# A nanobody against a Nocardia TerD domain-containing protein

The starting design is a nanobody (VHH) that lies across strands, loops and a helix of its target, a TerD domain-containing protein from Nocardia. All structures and binding outcomes here are computed predictions, and none comes from an experiment.

Target sequence: MDEAGRLPLDRYSVGGAMPTGVAWFGERVRVSETGLSFVTMGLGWDPADRSRWLRGRREIDLNAAALLFAGDALADVVYHEQLSSQDGAVRLLGDSTNGEGDGDNEIITLDLTRIAPAVTTVVLLVTSYTGQTLDEVRNSFCRLVNGETGTEFAHYVLEDPAHGFLVGALDRTETGWAYREIAAAIDAEHPAEAVPHLAAHLH

Starting nanobody: EVQLVESGGGLVQPGRSLTLSCAASGFTFSKAYMGWYRQAPGKQRELVAAIFKKSTYDADSVKGRFTISRDNAKNSIYLQMNSLRPEDTALYYCAAFDFSGNARQYWGQGTQVTVSS

Computed backbone of the complex, before any changes:
């Protein structure tokens, strides 16, 4: 629960940084984080229901993805068919096909200090590779961790009746990188399907 | 070798229409995110419209006037530009991002559109 007594939010991290100077107008402040140099995105979900094993198990494969933009032009991608960006700065690890294991089943690591200079924005998203809507997947979540401090600054429960979720964007700034929350459902089962929808979120 | 070849640019009067074409080769067209960008003199290049399969985007500045489309049999995308205005004057580029294999970005050489009385 939020210590400030604010509304519980399905899509916002309740474990994120308490907003300094929380607006006394009662409005929920979107998650932001600045001065980032290393970020980890974790994606986790439960395996398919075991009660269906009498007929074989149905696979559930959610995928984390990162889309690297130079301005409004897509320049690179990290996802299940390309596990590392060309500059080596962004990597997808632990690509689980069935959600087994504790905690995060897939992890994207981003060394923001190594991202190619032309890249101005990295968009983070989740897609359902196996075609389930996110609300059909038990205990699905994604979270963002500052890799320098170990602090989880965002946590999202994935419960929309949609095939994808736009988590947010990392923007290059004069002094480093900043996280900008989007937290929106999107009709996309593949990262490429998300890209036309991203233009409104780019600089 | 990847190629993106734009055509259909030209000089037109305000209020008229043009159709731009971009023929693509050298990559898996059906798995490509494609778009039209434009750059006017002295301005930054901007995304005009984009398409992947059935999903499309139009910039606010052209919404309702420009329509992107694709023809997988001809490995081509198109930009139908209606109600052209002088501020649409620019060099128009076709761009592709091929998600298959070793994902890569590609650009065409551009086609000039000039809208003038």
């Amino acid at each position: 629960m939020d210590e400030a007594g604010r509304l519980p939010l399905d899509r916002y991290s309740v474990g994120g940084a308490m907003p300094t100077g929380v607006a006394w107008f009662g409005e929920r402040v979107r998650v932001s984080e600045t001065g980032l140099s290393f970020v980890t995105m974790g994606l986790g979900w439960d395996p398919a229901d075991r009660s269906r094993w009498l007929r074989g198990r149905r696979e559930i494969d959610l995928n984390a993805a990162a889309l690297l933009f130079a301005g409004d032009a897509l320049a690179d991608v990290v996802y299940h068919e390309q596990l590392s960006s060309q500059d080596g700065a962004v990597r997808l690890l632990g690509d689980s096909t069935n959600g087994e294991g504790d905690g995060d089943n897939e992890i994207i690591t981003l060394d923001l200090t190594r991202i190619a200079p032309a890249v101005t924005t990295v968009v983070l998203l989740v897609t359902s590779y196996t075609g389930q809507t996110l609300d059909e997947v038990r205990n699905s979540f994604c979270r963002l961790v500052n890799g320098e401090t170990g602090t989880e600054f965002a946590h999202y429960v994935l419960e929309d009746p949609a095939h994808g979720f736009l988590v947010g964007a990392l923007d290059r700034t004069e002094t480093g990188w900043a996280y900008r929350e989007i937290a929106a459902a999107i009709d996309a089962e593949h990262p490429a399907e998300a890209v036309p929808h991203l233009a409104a979120h780019l600089h | 070798e990847v190629q993106l070849v734009e055509s259909g640019g030209g000089l037109v009067q305000p209020g008229r229409s043009l159709t731009l074409s971009c023929a693509a080769s050298g990559f898996t067209f059906s798995k490509a995110y494609m778009g039209w960008y434009r750059q006017a003199p002295g301005k930054q290049r901007e995304l005009v419209a984009a398409i992947f399969k059935k999903s499309t985007y139009d910039a606010d500045s052209v919404k309702g006037r420009f329509t992107i489309s694709r023809d997988n049999a001809k490995n081509s995308i198109y930009l139908q530009m209606n109600s052209l205005r002088p501020e649409d004057t620019a060099l128009y580029y076709c761009a592709a991002f091929d998600f298959s294999g070793n994902a890569r970005q590609y650009w065409g050489q551009g086609t000039q559109v000039t809208v003038s009385s």

Residues are numbered sequentially along each chain, not by an antibody scheme. From the binder's CDR3 loop, F97 rests on the target strand from L74 to V77, while F99 reaches between that strand and target A192. Binder Y33 in CDR1 and F52, S55 and Y57 in CDR2 gather around target P196 on the helix. Framework residues Y37, L47 and W107 together cover target D72 and A73.

Each new design adds one mutation to the incumbent, the best design so far, and is judged against it.

## 1. Position 53 in CDR2

Mutating K to R at position 53 gives a better predicted binder, which becomes the incumbent. The lysine only grazes target E193, whereas the arginine forms a salt bridge with it. Arginine's longer reach and broad guanidinium group probably suit this helix carboxylate.

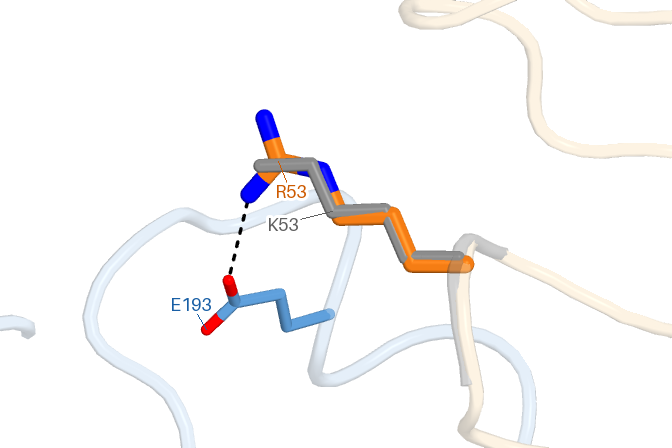
K to R at position 53 beside target E193, with the old side chain gray, the new one orange and the target residue blue. Here and below, any dashes link polar atoms that lie close in one sampled model; the text counts only contacts that most of the models share.

## 2. Position 57 in CDR2

With Y to W at position 57, the modelled interface deteriorates sharply. Tyrosine lies against target P196 and A199, but tryptophan keeps only P196, and binder F99 loses target L67. The larger ring may fit this stretch of helix poorly. Y57 stays.

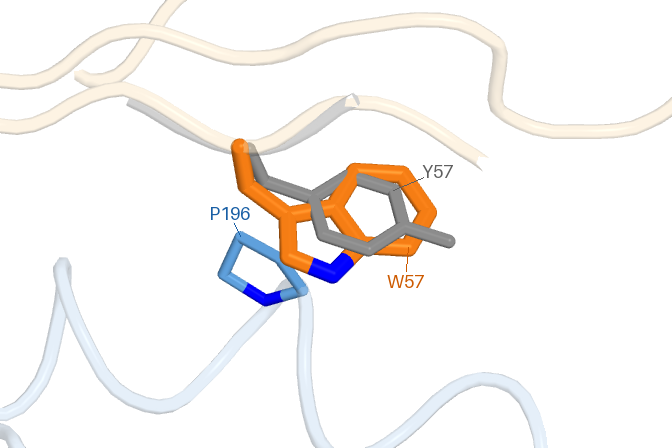
Y to W at position 57 near target P196, with the old binder laid onto the new pose.

## 3. Position 102 in CDR3

The design with N to D at position 102 comes out level in the prediction, so N102 remains. Either residue merely brushes target Q82, and the added negative charge finds no new partner.

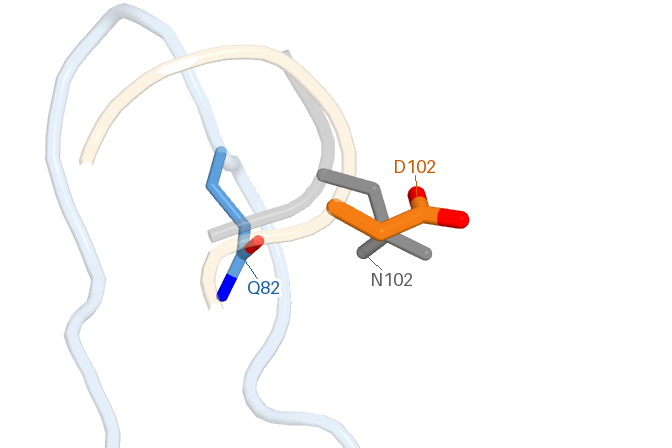
N to D at position 102, with target Q82.

## 4. Position 101 in CDR3

Changing G to R at position 101 makes a much poorer predicted binder, and the incumbent stands. Glycine skims target E81 and Q82, while arginine makes no lasting contact. Binder Q105 also loses its hydrogen bond to the backbone of target L74. The loop may depend on glycine's small size or backbone freedom.

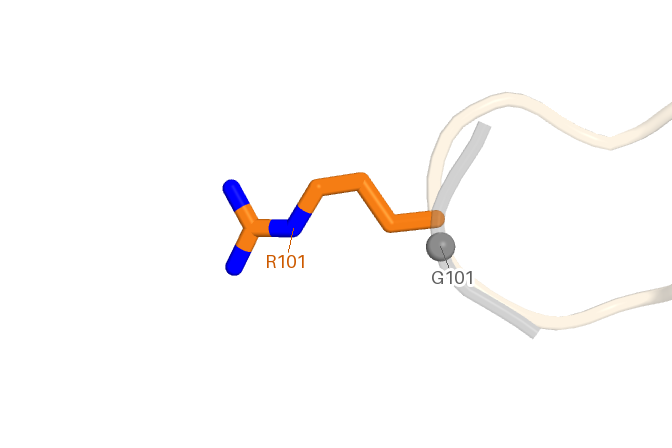
G to R at position 101, with no target residue near enough to draw.

## 5. Position 97 in CDR3

After F to Y at position 97, the design falls far behind in the prediction and is dropped. Both rings cover target L74, A75, D76 and V77. Tyrosine adds a hydrogen bond to the V77 backbone, but binder F99 loses target L67. Burying a hydroxyl means stripping away its water, which may cost more here than the new bond returns.

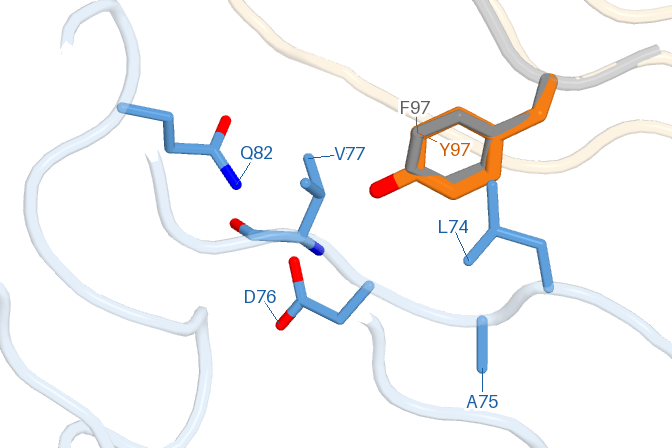
F to Y at position 97, with target L74 to V77 and Q82.

## 6. Position 99 in CDR3

Mutating F to M at position 99 causes the modelled interface to deteriorate greatly. Methionine retains target V77, Y79 and A192, including the backbone hydrogen bond to Y79, but gives up L67, L74 and H190. CDR2 gains contacts with target H190 and E193, while binder Y37, L47 and S55 each lose some packing. A flexible chain apparently cannot replace the broad ring between strand and helix, and F99 is kept.

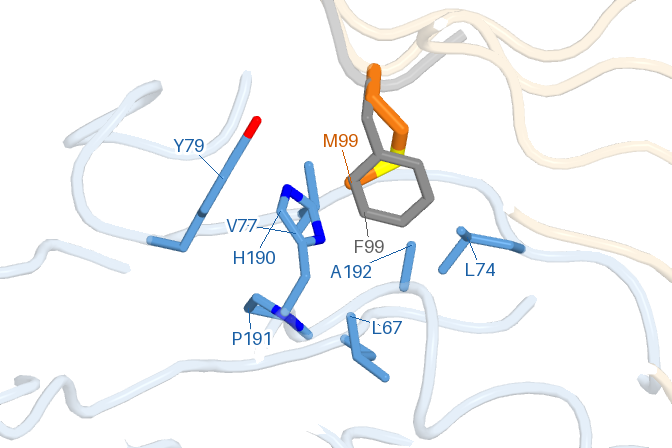
F to M at position 99 among target L67, L74, V77, Y79 and H190 to A192.

## 7. Position 57 in CDR2

The design carrying Y to R at position 57 is a far poorer predicted binder and is set aside. Tyrosine rests on target P196 and A199, whereas the arginine design cannot be placed reliably, so its contacts are unknown. A charged group is plausibly a poor match for these nonpolar residues.

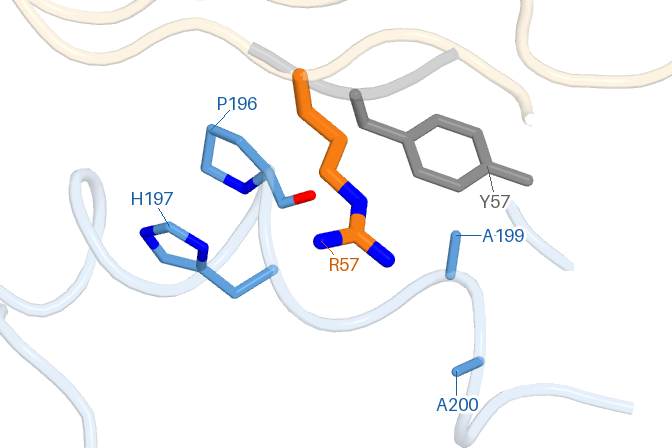
Y to R at position 57, with target P196, H197, A199 and A200.

## 8. Position 33 in CDR1

With Y to F at position 33, the design comes out far behind in the prediction, leaving the incumbent in place. Tyrosine touches target L74, V195 and P196, and phenylalanine keeps only V195. Binder S55 also loses target P196, and binder F99 loses target L67. The hydroxyl has no identified bond to the target, so one possibility is that the ring settles differently without it and disturbs its neighbours.

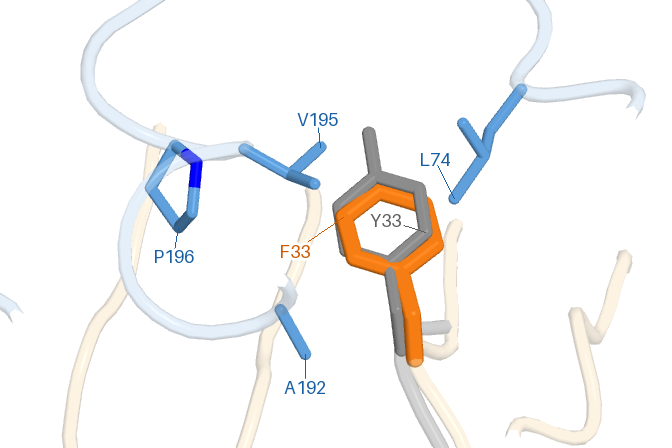
Y to F at position 33, with target L74, A192, V195 and P196.

## 9. Position 52 in CDR2

Changing F to Y at position 52 yields a poorer predicted binder, so F52 stays. Both rings lie against target A192 and E193. The hydroxyl gains no hydrogen bond to the target, and binder F99 loses target L67, but the local contacts offer no clear explanation.

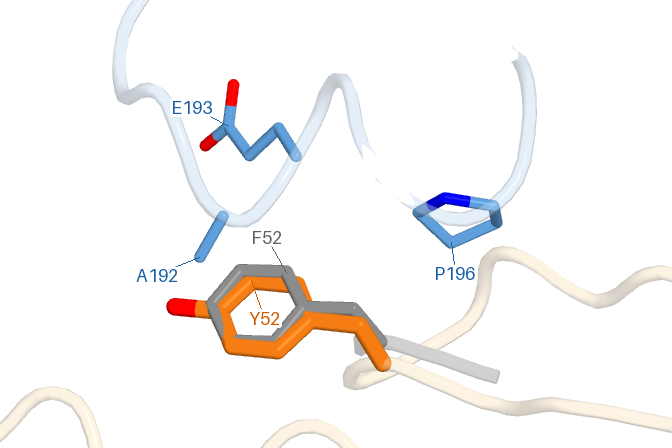
F to Y at position 52, with target A192, E193 and P196.

## 10. Position 103 in CDR3

On mutation of A to L at position 103, the modelled interface deteriorates severely, and alanine is retained. Its backbone forms hydrogen bonds to target Q82 and Q86. With leucine, no trustworthy arrangement of the complex emerges. The bulkier side chain may obstruct the close approach those bonds require.

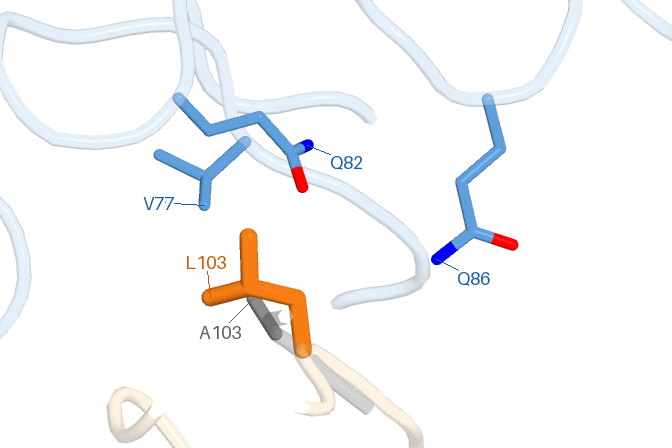
A to L at position 103, with target V77, Q82 and Q86.

## 11. Position 56 in CDR2

The design with T to I at position 56 comes out ahead in the prediction and becomes the incumbent, carrying R53 with it. Both residues make only glancing contact with target P196. However, neighbouring binder S55 gains a hydrogen bond to the backbone of target E193, which suggests an indirect benefit through the seating of the loop.

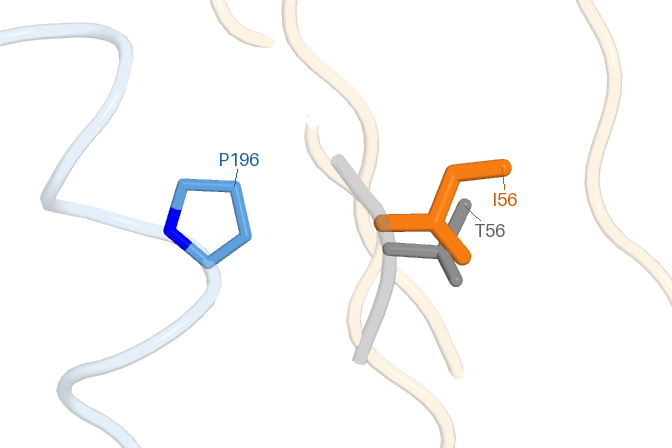
T to I at position 56, with target P196.

## 12. Position 103 in CDR3

Mutating A to P at position 103 produces a much poorer predicted binder, which is discarded. Proline adds packing against target V77 and Q82 and keeps the backbone hydrogen bond to Q86. The bond to Q82 disappears, as does that between binder Q105 and target L74. Proline lacks a backbone NH and restricts loop shape, either of which could account for the losses.

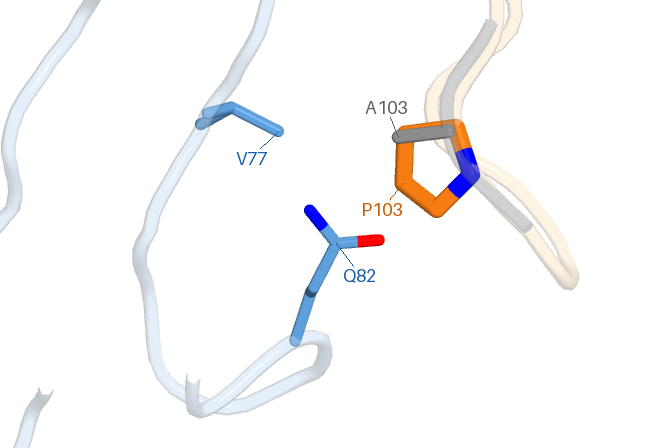
A to P at position 103, with target V77 and Q82.

## 13. Position 30 in CDR1

Changing S to I at position 30 leaves predicted binding about the same, and S30 remains. Neither residue engages the target consistently, so the added hydrophobic surface seems to have nothing to meet.

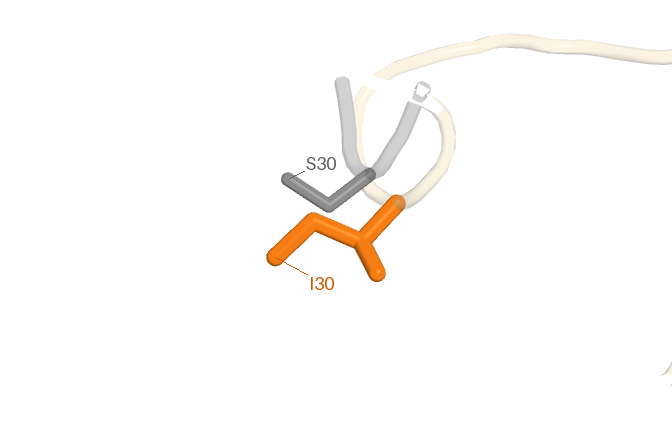
S to I at position 30, with no target residue near enough to draw.

## 14. Position 55 in CDR2

With S to V at position 55, the modelled interface deteriorates, and the incumbent holds. Valine keeps target P196 and adds H197, but forfeits serine's hydrogen bond to the backbone of target E193. That bond appears to be worth more than the extra packing.

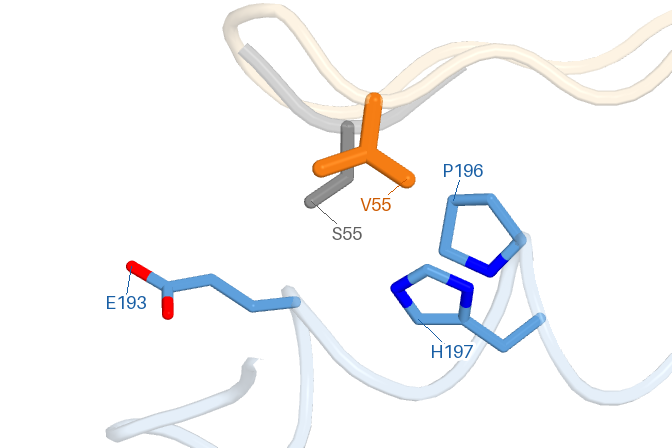
S to V at position 55, with target E193, P196 and H197.

## 15. Position 56 in CDR2

The design carrying I to F at position 56 roughly ties with the incumbent in the prediction, so I56 is kept. Phenylalanine, like isoleucine, only skirts target P196, and its larger surface brings no further contact.

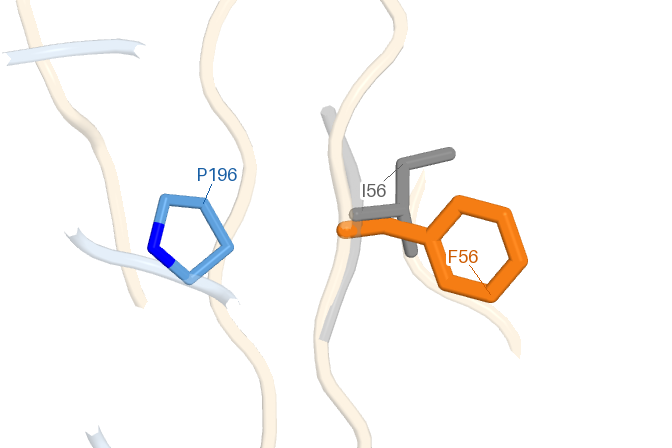
I to F at position 56, with target P196.

## 16. Position 33 in CDR1

On mutation of Y to V at position 33, the modelled interface improves, and V33 joins R53 and I56 in the incumbent. Valine gives up target L74 and P196, keeps V195 and gains A192. Binder A50 now meets target P196, while binder S55 both touches and hydrogen-bonds to target H197. A compact side chain may let the helix settle closer to CDR2, something the still bulky phenylalanine would not allow.

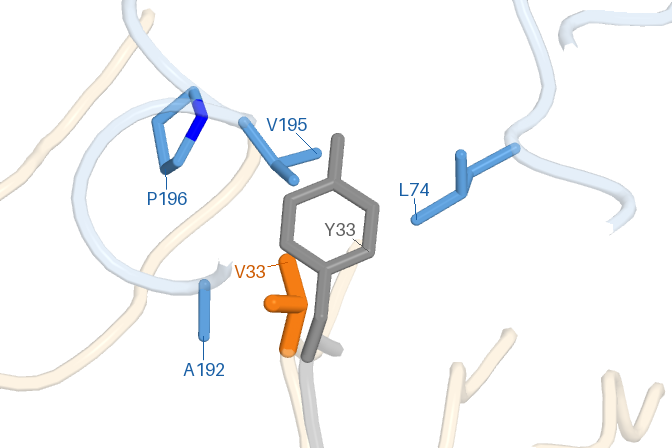
Y to V at position 33, with target L74, A192, V195 and P196.

## 17. Position 102 in CDR3

Mutating N to Y at position 102 makes little difference to predicted binding, and the incumbent is unchanged. Tyrosine lies against target Q82 and Q86, where asparagine hardly reaches Q82. Extra contact with these flexible polar side chains seems to bring no net benefit.

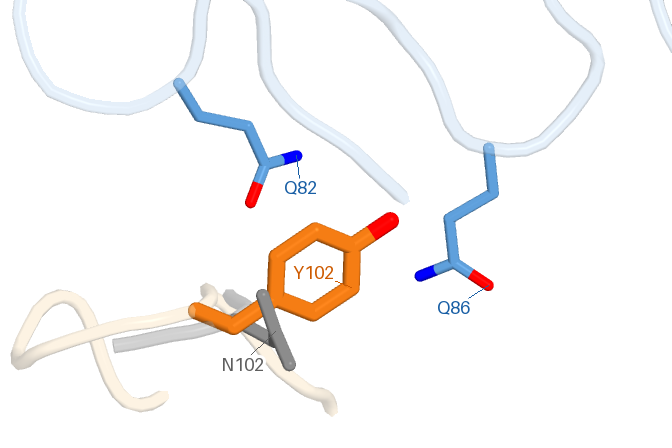
N to Y at position 102, with target Q82 and Q86.

## 18. Position 99 in CDR3

With F to Y at position 99, the design lands far behind in the prediction and is not adopted. In the incumbent, phenylalanine nestles among target L74, V77, Y79, H190, P191, A192 and V195, with a backbone hydrogen bond to Y79. The tyrosine design's placement is too uncertain for its contacts to be read. This largely nonpolar pocket probably has little room for a hydroxyl.

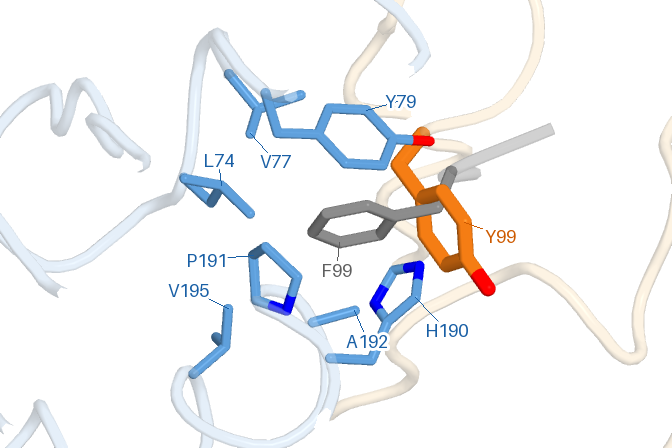
F to Y at position 99 among target L74, V77, Y79, H190 to A192 and V195.

## The final design and what the target favors

The best design overall is design 16, which combines Y to V at position 33, K to R at position 53 and T to I at position 56. It is a far better predicted binder than the starting design, and its interface is modelled with confidence.

Final nanobody: EVQLVESGGGLVQPGRSLTLSCAASGFTFSKAVMGWYRQAPGKQRELVAAIFRKSIYDADSVKGRFTISRDNAKNSIYLQMNSLRPEDTALYYCAAFDFSGNARQYWGQGTQVTVSS

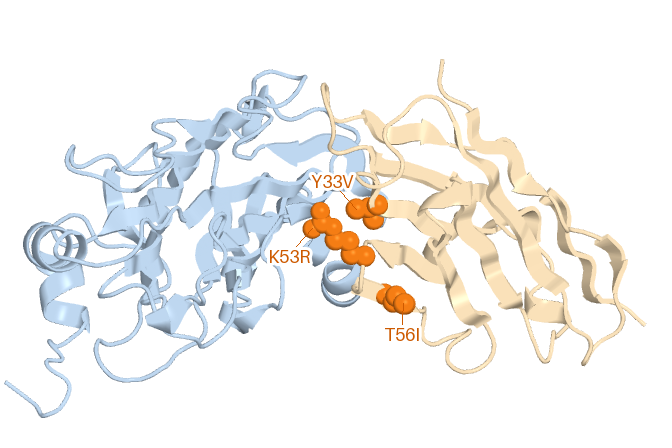
The whole final complex, with the target pale blue, the binder pale orange and the mutated side chains V33, R53 and I56 as orange spheres.

The predictions favor a core of phenylalanines at binder positions 97 and 99, one on the target strand from L74 to V77 and the other between strand and helix. Beside them, they favor small residues, G101 and A103, with the alanine's backbone free to bond to target Q82 and Q86. The framework contacts with target D72 and A73 persist in the final design, though no mutation tests them directly.

Along the helix, the preferred binder has a compact hydrophobic residue at 33, phenylalanine at 52 and tyrosine at 57. Arginine at 53 pairs with target E193, and serine at 55 hydrogen-bonds to target E193 and H197. Isoleucine and phenylalanine serve about equally at 56, while positions 30 and 102 are indifferent to the mutations tried.

The predictions disfavor hydroxyls on the binder's rings at 52, 97 and 99, methionine at 99, phenylalanine at 33, valine at 55, tryptophan or arginine at 57, and larger or more rigid residues at 101 and 103. Overall, they favor preserving the CDR3 core and refining the fit of CDR1 and CDR2 against the helix.